# Nanobody substitutions against an ArsR family regulator

The target is an ArsR family transcriptional regulator from Eubacterium.

Target sequence: MITDILKTLSDPTRLRILNLLSHGEMCVCELEYLLGIKQSNLSKHLGILDRNHFIRRNRVNKFVFCQINEEGLHQYDFPGEILSLIQYEEPFCTDEQKYRDYQASPLTCDCLPILLLEDRLKEKRG

Starting nanobody, numbered sequentially rather than by an antibody scheme: EVQLQASGGGLVQPGGSLRLSCAASGITGIIYLSSWYRQAPGKQREVVATISRYGVTKYQDSVEGRFTISRDMAKNTVYLQMNSLKPEDTAVYFCNARVVGDTIVQYWGQGTQVTVSS

Folding the sequences together gives this model.
């Protein structure tokens, strides 16, 4: 149903996920790190995106990778148009900069859960 | 032993073209992202172009339309075709691979110098 597609795309977090995945596939902990949201919240959004055919998930050993489902994204023209429109808006600009910094760093999925815990501990001390 | 061997750099006049190659050997996992980076004197290393294992490409704004990233799966080699080169493109270019196996590891090639001057 087209209304399910519109509801799926009307959420800021799901748009952020799709925008980041335009760079190619990412593992779930990379998305969690880049978005700065809890894993349970991310998992709910990924489920909605997967159910509505915007992404695919696959497992490689202990890692779950997400990628855009090109067939689902291009079933209609307007989802791609929405993603083009948001590129220069916040928070998508900040997400893009964080991604570029992450790519240039030595960080990988293995070390990201520790960094996320450290960030949360700093917030509590603040 | 994993090695990424970058080659193809050189001196070229503005408007010229170069093709960089990055041959991978010894990889025992899945390359899920291949990238070209560059570092100009006094600047931080920056991503120029990426290609996913499914062929999704992405480019830095300043090179889009001029540079093309591609790969030859049979040779396990990633290329960067650089057209309409500008003095601003002068940098050391590095290739990078993100590989998933039992863990995720990044590998870097040695740099290849690209110099664009009249």
């Amino acid at each position: 149903m087209i209304t399910d597609i519109l509801k799926t795309l009307s959420d800021p977090t799901r748009l952020r996920i799709l925008n980041l995945l335009s760079h190619g596939e990412m593992c779930v902990c990379e998305l969690e790190y880049l978005l700065g949201i809890k894993q349970s919240n991310l998992s709910k959004h990924l489920g909605i995106l997967d159910r509505n055919h915007f992404i695919r998930r696959n497992r490689v050993n202990k890692f779950v990778f997400c990628q855009i489902n090109e067939e689902g994204l291009h079933q209609y023209d307007f989802p791609g148009e929405i993603l083009s429109l948001i590129q220069y808006e916040e928070p998508f600009c900040t997400d893009e900069q964080k991604y570029r910094d992450y790519q240039a760093s030595p960080l990988t999925c293995d070390c990201l859960p520790i960094l996320l815990l450290e960030d949360r501990l700093k917030e509590k001390r603040g | 032993e994993v090695q990424l061997q970058a080659s193809g750099g050189g001196l070229v006049q503005p408007g010229g073209s170069l093709r960089l190659s990055c041959a991978a050997s010894g990889i025992t996992g899945i390359i899920y992202l291949s990238s070209w980076y560059r570092q100009a004197p006094g600047k931080q290393r920056e991503v120029v172009a990426t290609i996913s294992r499914y062929g999704v490409t992405k480019y830095q704004d300043s090179v889009e339309g001029r540079f093309t990233i591609s790969r030859d799966m049979a040779k396990n080699t990633v290329y960067l075709q650089m057209n309409s080169l500008k003095p601003e493109d002068t940098a050391v270019y590095f290739c990078n691979a993100r590989v998933v196996g039992d863990t995720i590891v990044q590998y870097w090639g040695q740099g290849t110098q690209v110099t664009v001057s009249s």

Every structure and every verdict on binding here comes from prediction, not measurement.

## 1. V56->F

We begin with the starting nanobody as our template, the design to beat. V56->F enlarges a CDR2 residue that only grazes the target's S22, G24 and E70.

The mutant is far less likely to bind, by the model. It cannot be placed reliably, so we have no contacts to explain why. The template stays.

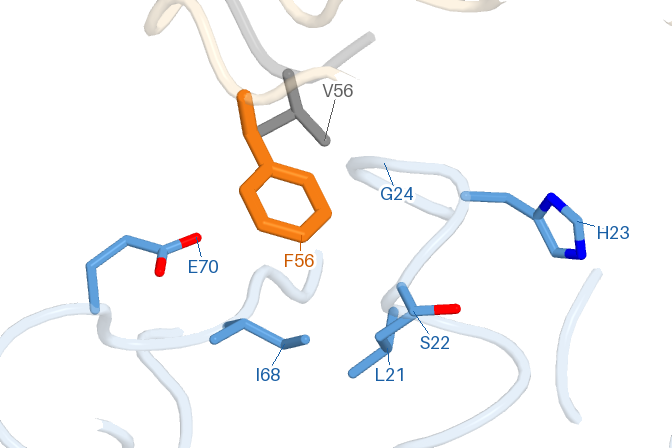
V56->F near target S22, I68 and E70, with the old side chain gray, the new one orange and target residues blue. In every panel, a dashed line is a polar contact in that particular model; only those that persist from model to model count as bonds in the text.

## 2. T50->G and R98->I

Next we pair T50->G in CDR2 with R98->I in CDR3. T50 brushes the target's H23 and Q103. R98 forms a salt bridge with target E30, and both hydrogen-bonds to and rests against target Y102.

Together they are expected to reduce affinity sharply, and no dependable pose emerges. Isoleucine can replace neither the charge nor the hydrogen bonding of arginine, but either substitution could be responsible.

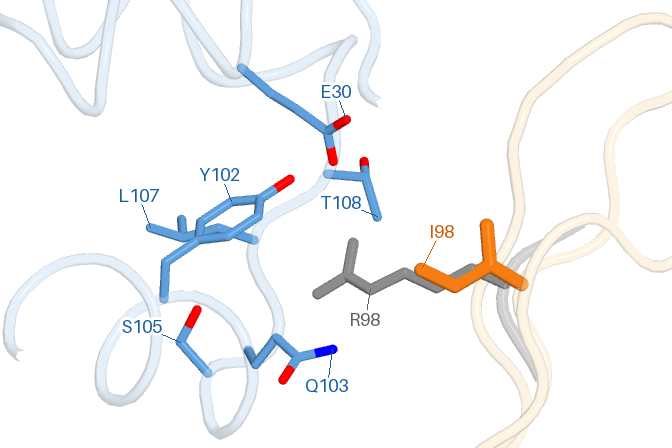
R98->I overlaid on the template's pose, near target E30 and Y102.

## 3. I104->E

Further along CDR3, I104->E puts a charge on a residue that nestles against the target's F63, T108 and C109, with its backbone hydrogen-bonded to target D110.

By the model, this mutant is less likely to bind. The nanobody adopts another pose, where E104 has no lasting contact. A carboxylate is probably unwelcome on a largely nonpolar patch beside an aspartate.

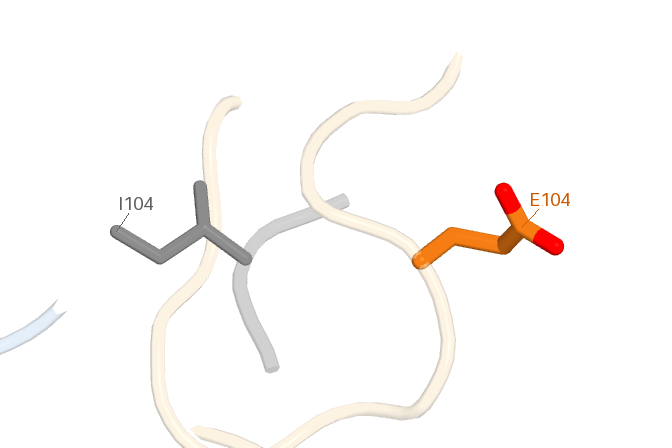
I104->E with the template overlaid on the mutant's pose and no target residue near enough to draw.

## 4. R98->H

Now we change the CDR3 arginine alone. R98->H shortens the side chain that reaches the target's E30 and Y102.

We get a large expected drop in affinity and no trustworthy placement. Histidine is mostly uncharged at neutral pH, so it likely lacks both the charge and the length for the salt bridge.

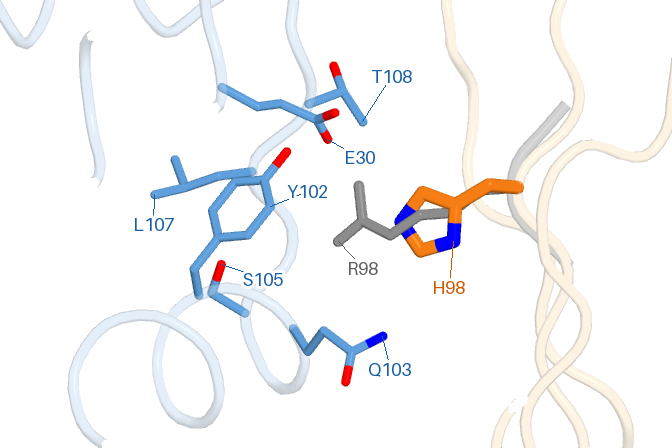
R98->H overlaid on the template's pose, near target E30 and Y102.

## 5. Y54->Q

In CDR2, Y54->Q trades a ring for a flexible amide. The tyrosine lies against the target's E25 and Q67.

This substitution is expected to enhance affinity. Q54 keeps both neighbours and adds a hydrogen bond to E25, although the nanobody's R53 loses its bond to target N58. A long, adaptable polar side chain seems to suit this polar surface. We carry Q54 forward in the new template.

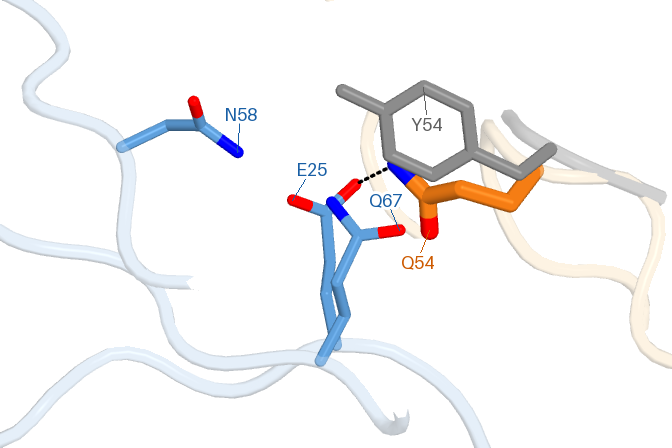
Y54->Q among target E25, N58 and Q67.

## 6. V56->F and I104->V

On that template we combine V56->F in CDR2 with I104->V in CDR3. V56 skims the target's S22, H23 and G24. I104 sits against target F63, T108 and C109, its backbone now bonded to T108.

The model makes this mutant more likely to bind, and it becomes the template. V104 preserves the isoleucine's contacts, while F56 settles against target S22, I68 and E70. The nanobody's Q54 exchanges its hydrogen bond to E25 for one to the I68 backbone. Its R53 stops pressing against E25, and framework Y37 gains contact with target A104.

The ring plausibly fills space that valine leaves empty, but we cannot divide the credit. Since V56->F alone fares badly in mutant 1, its value appears to depend on Q54, V104 or both.

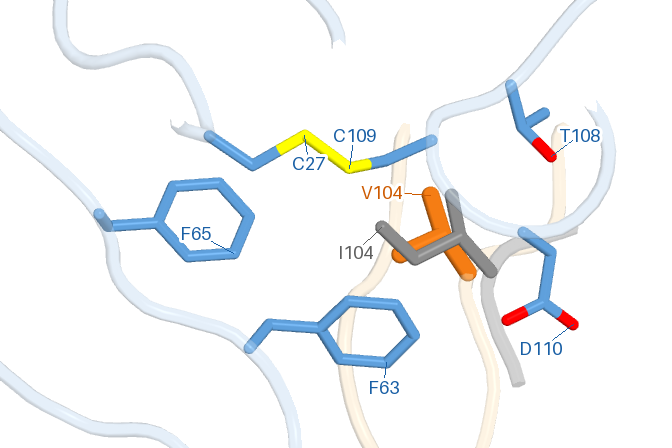
I104->V beside target F63, T108 and C109.

## 7. Y32->R

We turn to CDR1 with Y32->R. The tyrosine leans on the target's E25 and F65 and hydrogen-bonds to target E30.

Binding becomes far less likely, by the model, which finds no convincing pose. Arginine might look a natural partner for those glutamates, but the site probably needs a flat ring against F65 with a well-placed hydroxyl.

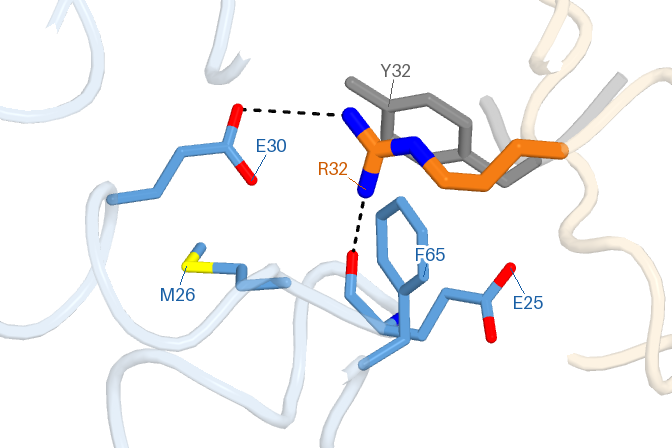
Y32->R near target E25, E30 and F65.

## 8. Y32->R and S35->Y

Here Y32->R comes with a second CDR1 substitution, S35->Y. Y32 contacts the target's E25, E30 and F65, whereas S35 only just reaches target Q103.

The pair is expected to reduce affinity greatly, again without a reliable pose. Y32->R does that by itself, so we learn only that a tyrosine at 35 does not rescue it.

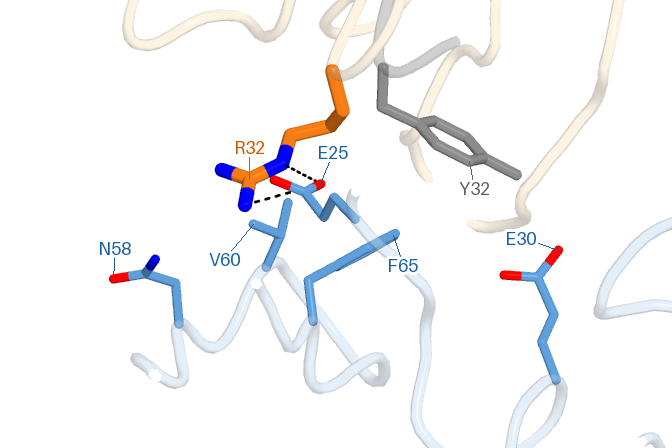
Y32->R beside target E25, E30, V60 and F65.

## 9. T50->I

T50->I replaces a small polar CDR2 residue with a larger hydrophobic one. The threonine has only a glancing contact with the target's Q103.

This mutant is much less likely to bind, by the model, and its placement is uncertain. So faint a contact does not explain the result; threonine may help shape the nanobody's own binding surface.

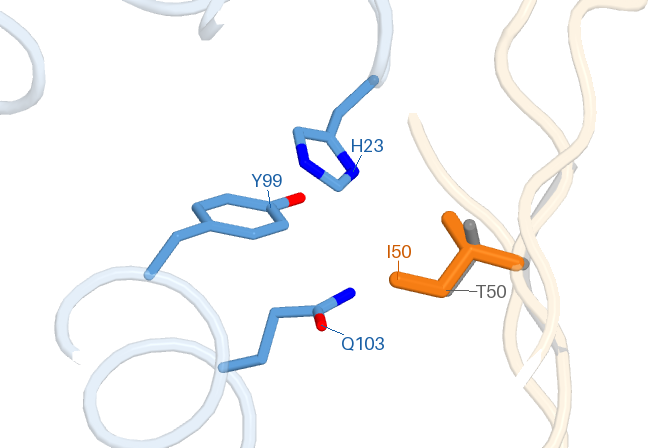
T50->I overlaid on the template's pose, near target H23, Y99 and Q103.

## 10. Q54->N

Q54->N keeps the amide in CDR2 but shortens it by one carbon. The glutamine rests against the target's Q67 and hydrogen-bonds to the backbone of target I68.

The expected effect is reduced affinity. N54 hydrogen-bonds to Q67 instead, giving up both the close packing and the backbone bond. Reach seems to matter as well as polarity, and we keep glutamine.

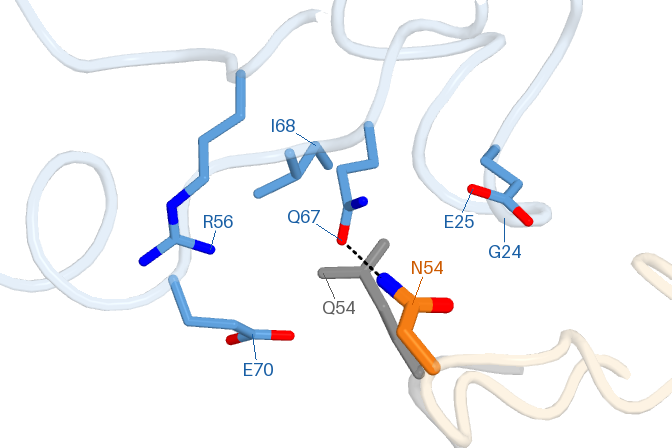
Q54->N near target E25, Q67 and I68.

## 11. F56->L

With F56->L, this CDR2 position stays hydrophobic but loses its ring, which lies against the target's S22, I68 and E70.

By the model, the leucine version is less likely to bind. L56 makes only light contact with target L21, S22, G24 and E70, and the nanobody's Q54 switches from the I68 backbone back to E25. This single substitution supports a real role for phenylalanine in this template, probably filling the site and helping to position Q54.

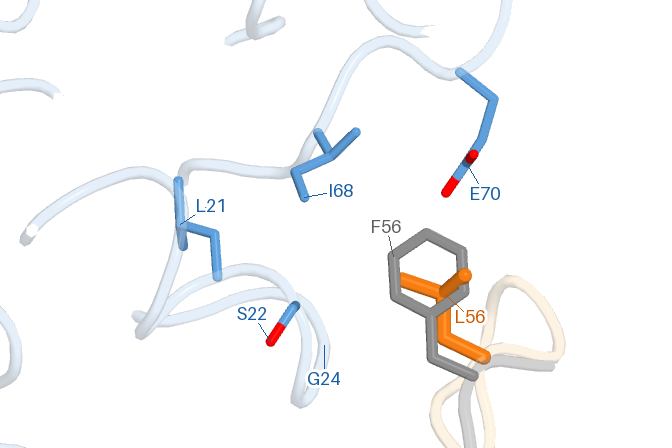
F56->L among target S22, G24, I68 and E70.

## 12. Q54->L and D102->R

We now combine Q54->L in CDR2 with a charge reversal in CDR3, D102->R. Q54 engages the target's Q67 and I68 backbone, while D102 grazes target N61, K62 and F63.

A steep reduction in affinity is expected. Neither new residue holds a steady contact, and the nanobody's R98 loses its bond to the backbone of target Y102. Leucine's side chain cannot hydrogen-bond, and arginine may be repelled by K62, but we cannot separate these effects.

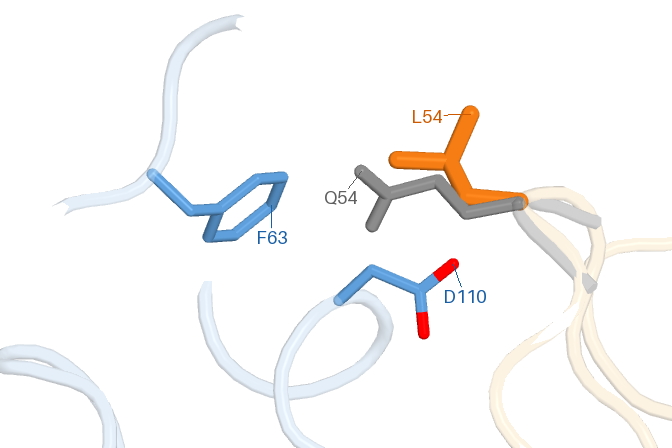
Q54->L with the template overlaid on the mutant's pose, showing target F63 and D110.

## 13. R53->Y and D102->L

R53->Y in CDR2 and D102->L in CDR3 each remove a charge. R53 forms a salt bridge with the target's E25, and D102 lightly touches target N61, K62 and F63.

The model rates this mutant far less likely to bind. The pose changes, leaving Y53 brushing target D110 and L102 without a stable partner. Losing the salt bridge is a plausible cause, though D102->L may contribute.

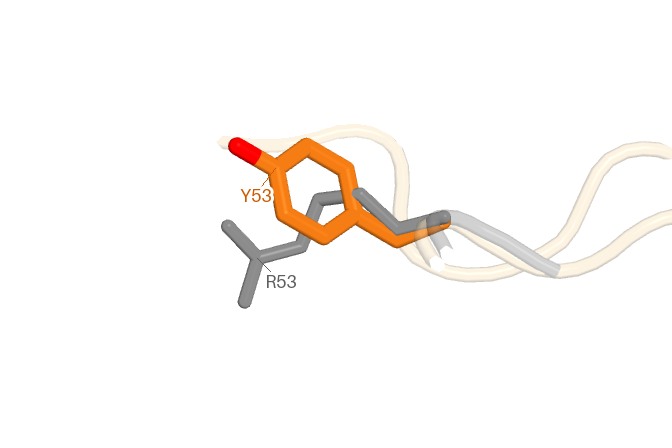
R53->Y with the template overlaid on the mutant's pose and no target residue within drawing range.

## 14. R98->E

R98->E reverses a charge in CDR3. In this template, the arginine pairs with the target's E30, lies against and hydrogen-bonds to target Y102, and also bonds to the backbones of Y102 and L107.

This is expected to reduce affinity severely, and no credible pose is found. Glutamate would face another negative charge and could not donate those hydrogen bonds. Together with the histidine result, that suggests a specific need for arginine.

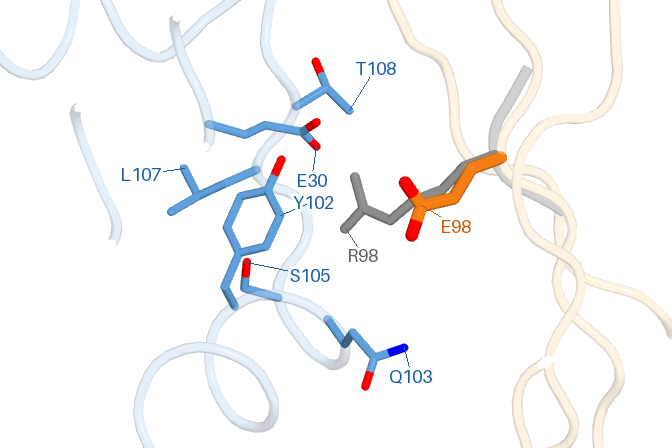
R98->E overlaid on the template's pose, near target E30, Y102 and L107.

## 15. S52->N

S52->N modestly enlarges a CDR2 residue that just skims the target's H23 and G24.

The mutant comes out far less likely to bind, by the model, which cannot settle on a placement. The contacts offer little explanation, although there may be no room for a larger side chain.

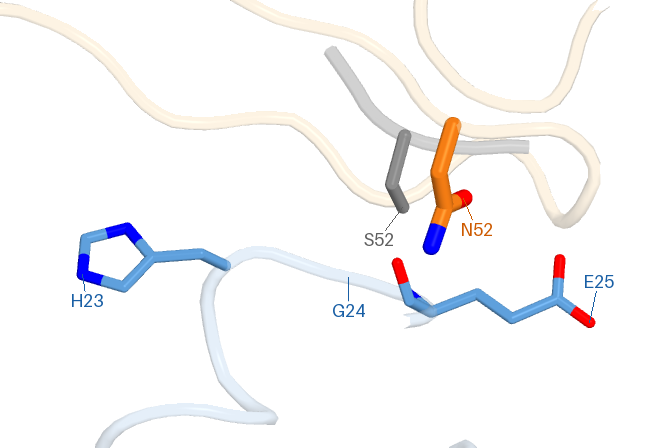
S52->N beside target H23, G24 and E25.

## 16. L33->F

In CDR1, L33->F adds a ring where leucine sits loosely beside the target's H23, Y99 and Q103.

Expected affinity falls a long way. Yet F33 fits against Q103, and the nanobody's Q54 and R98 gain hydrogen bonds to target Q67 and Q103, respectively. Meanwhile its F56 loses contact with target I68. The added bulk may disturb the fit elsewhere, so new contacts need not mean a better interface.

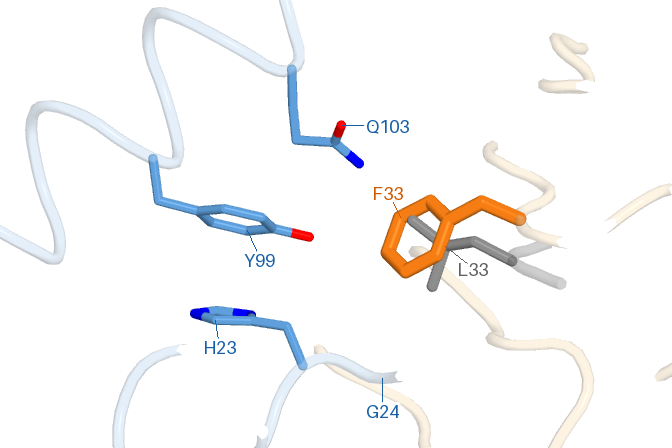
L33->F near target H23, Y99 and Q103.

## 17. R53->Y and T103->I

Here R53->Y in CDR2 is paired with T103->I in CDR3. R53 supplies the salt bridge to the target's E25, and T103 rests against target D110.

By the model, binding is much less likely. The nanobody sits differently, with Y53 grazing target D110 and I103 grazing target R125. Both mutants carrying R53->Y change pose, which casts suspicion on the lost salt bridge, but neither tests it alone.

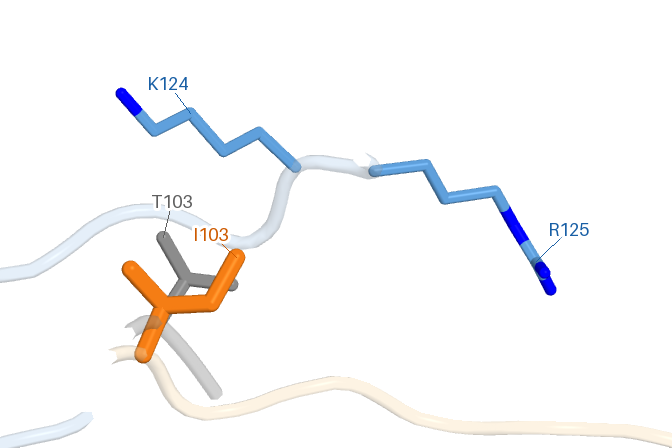
T103->I with the template overlaid on the mutant's pose, showing target K124 and R125.

## What this target wants

Our best design is mutant 6, carrying Y54->Q, V56->F and I104->V. By the model, it is far more likely to bind than the starting nanobody, and its interface is confidently predicted.

Final nanobody: EVQLQASGGGLVQPGGSLRLSCAASGITGIIYLSSWYRQAPGKQREVVATISRQGFTKYQDSVEGRFTISRDMAKNTVYLQMNSLKPEDTAVYFCNARVVGDTVVQYWGQGTQVTVSS

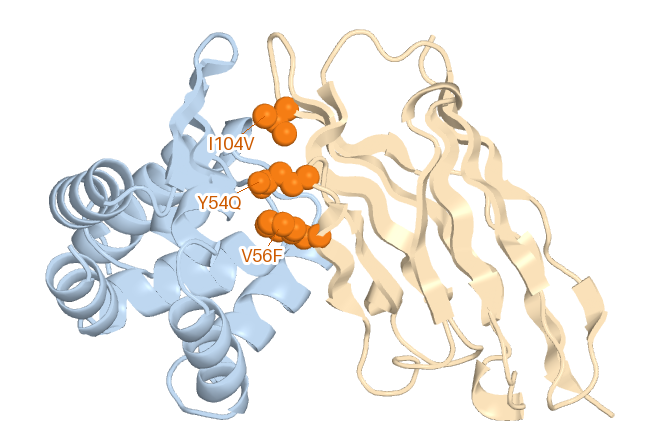
The final complex, with the target pale blue, the nanobody pale orange and the side chains that differ from the start as orange spheres.

The predictions favor arginine at nanobody position 98, facing the target's E30 and Y102, and tyrosine at 32, spanning target E25, E30 and F65. With less certainty, they favor keeping R53 opposite target E25.

In CDR2, they favor a long, neutral polar side chain at 54, with glutamine reaching the target's I68 backbone. Phenylalanine at 56 suits target S22, I68 and E70, though only in the company of Q54 and V104. Position 104 appears to need a compact hydrophobic residue against target F63, T108 and C109.

Other nanobody contacts persist but go untested: Y37 with target Q103 and A104, K58 with target S22 and H23, V100 with target V60, F63 and F65, G101 with target N61, and Q106 with target S105.

The predictions argue against acidic residues at nanobody positions 98 and 104, arginine at 32, and shorter side chains at 54 and 56. They also discourage added bulk at L33, T50 and S52, where a light contact is no promise of spare room.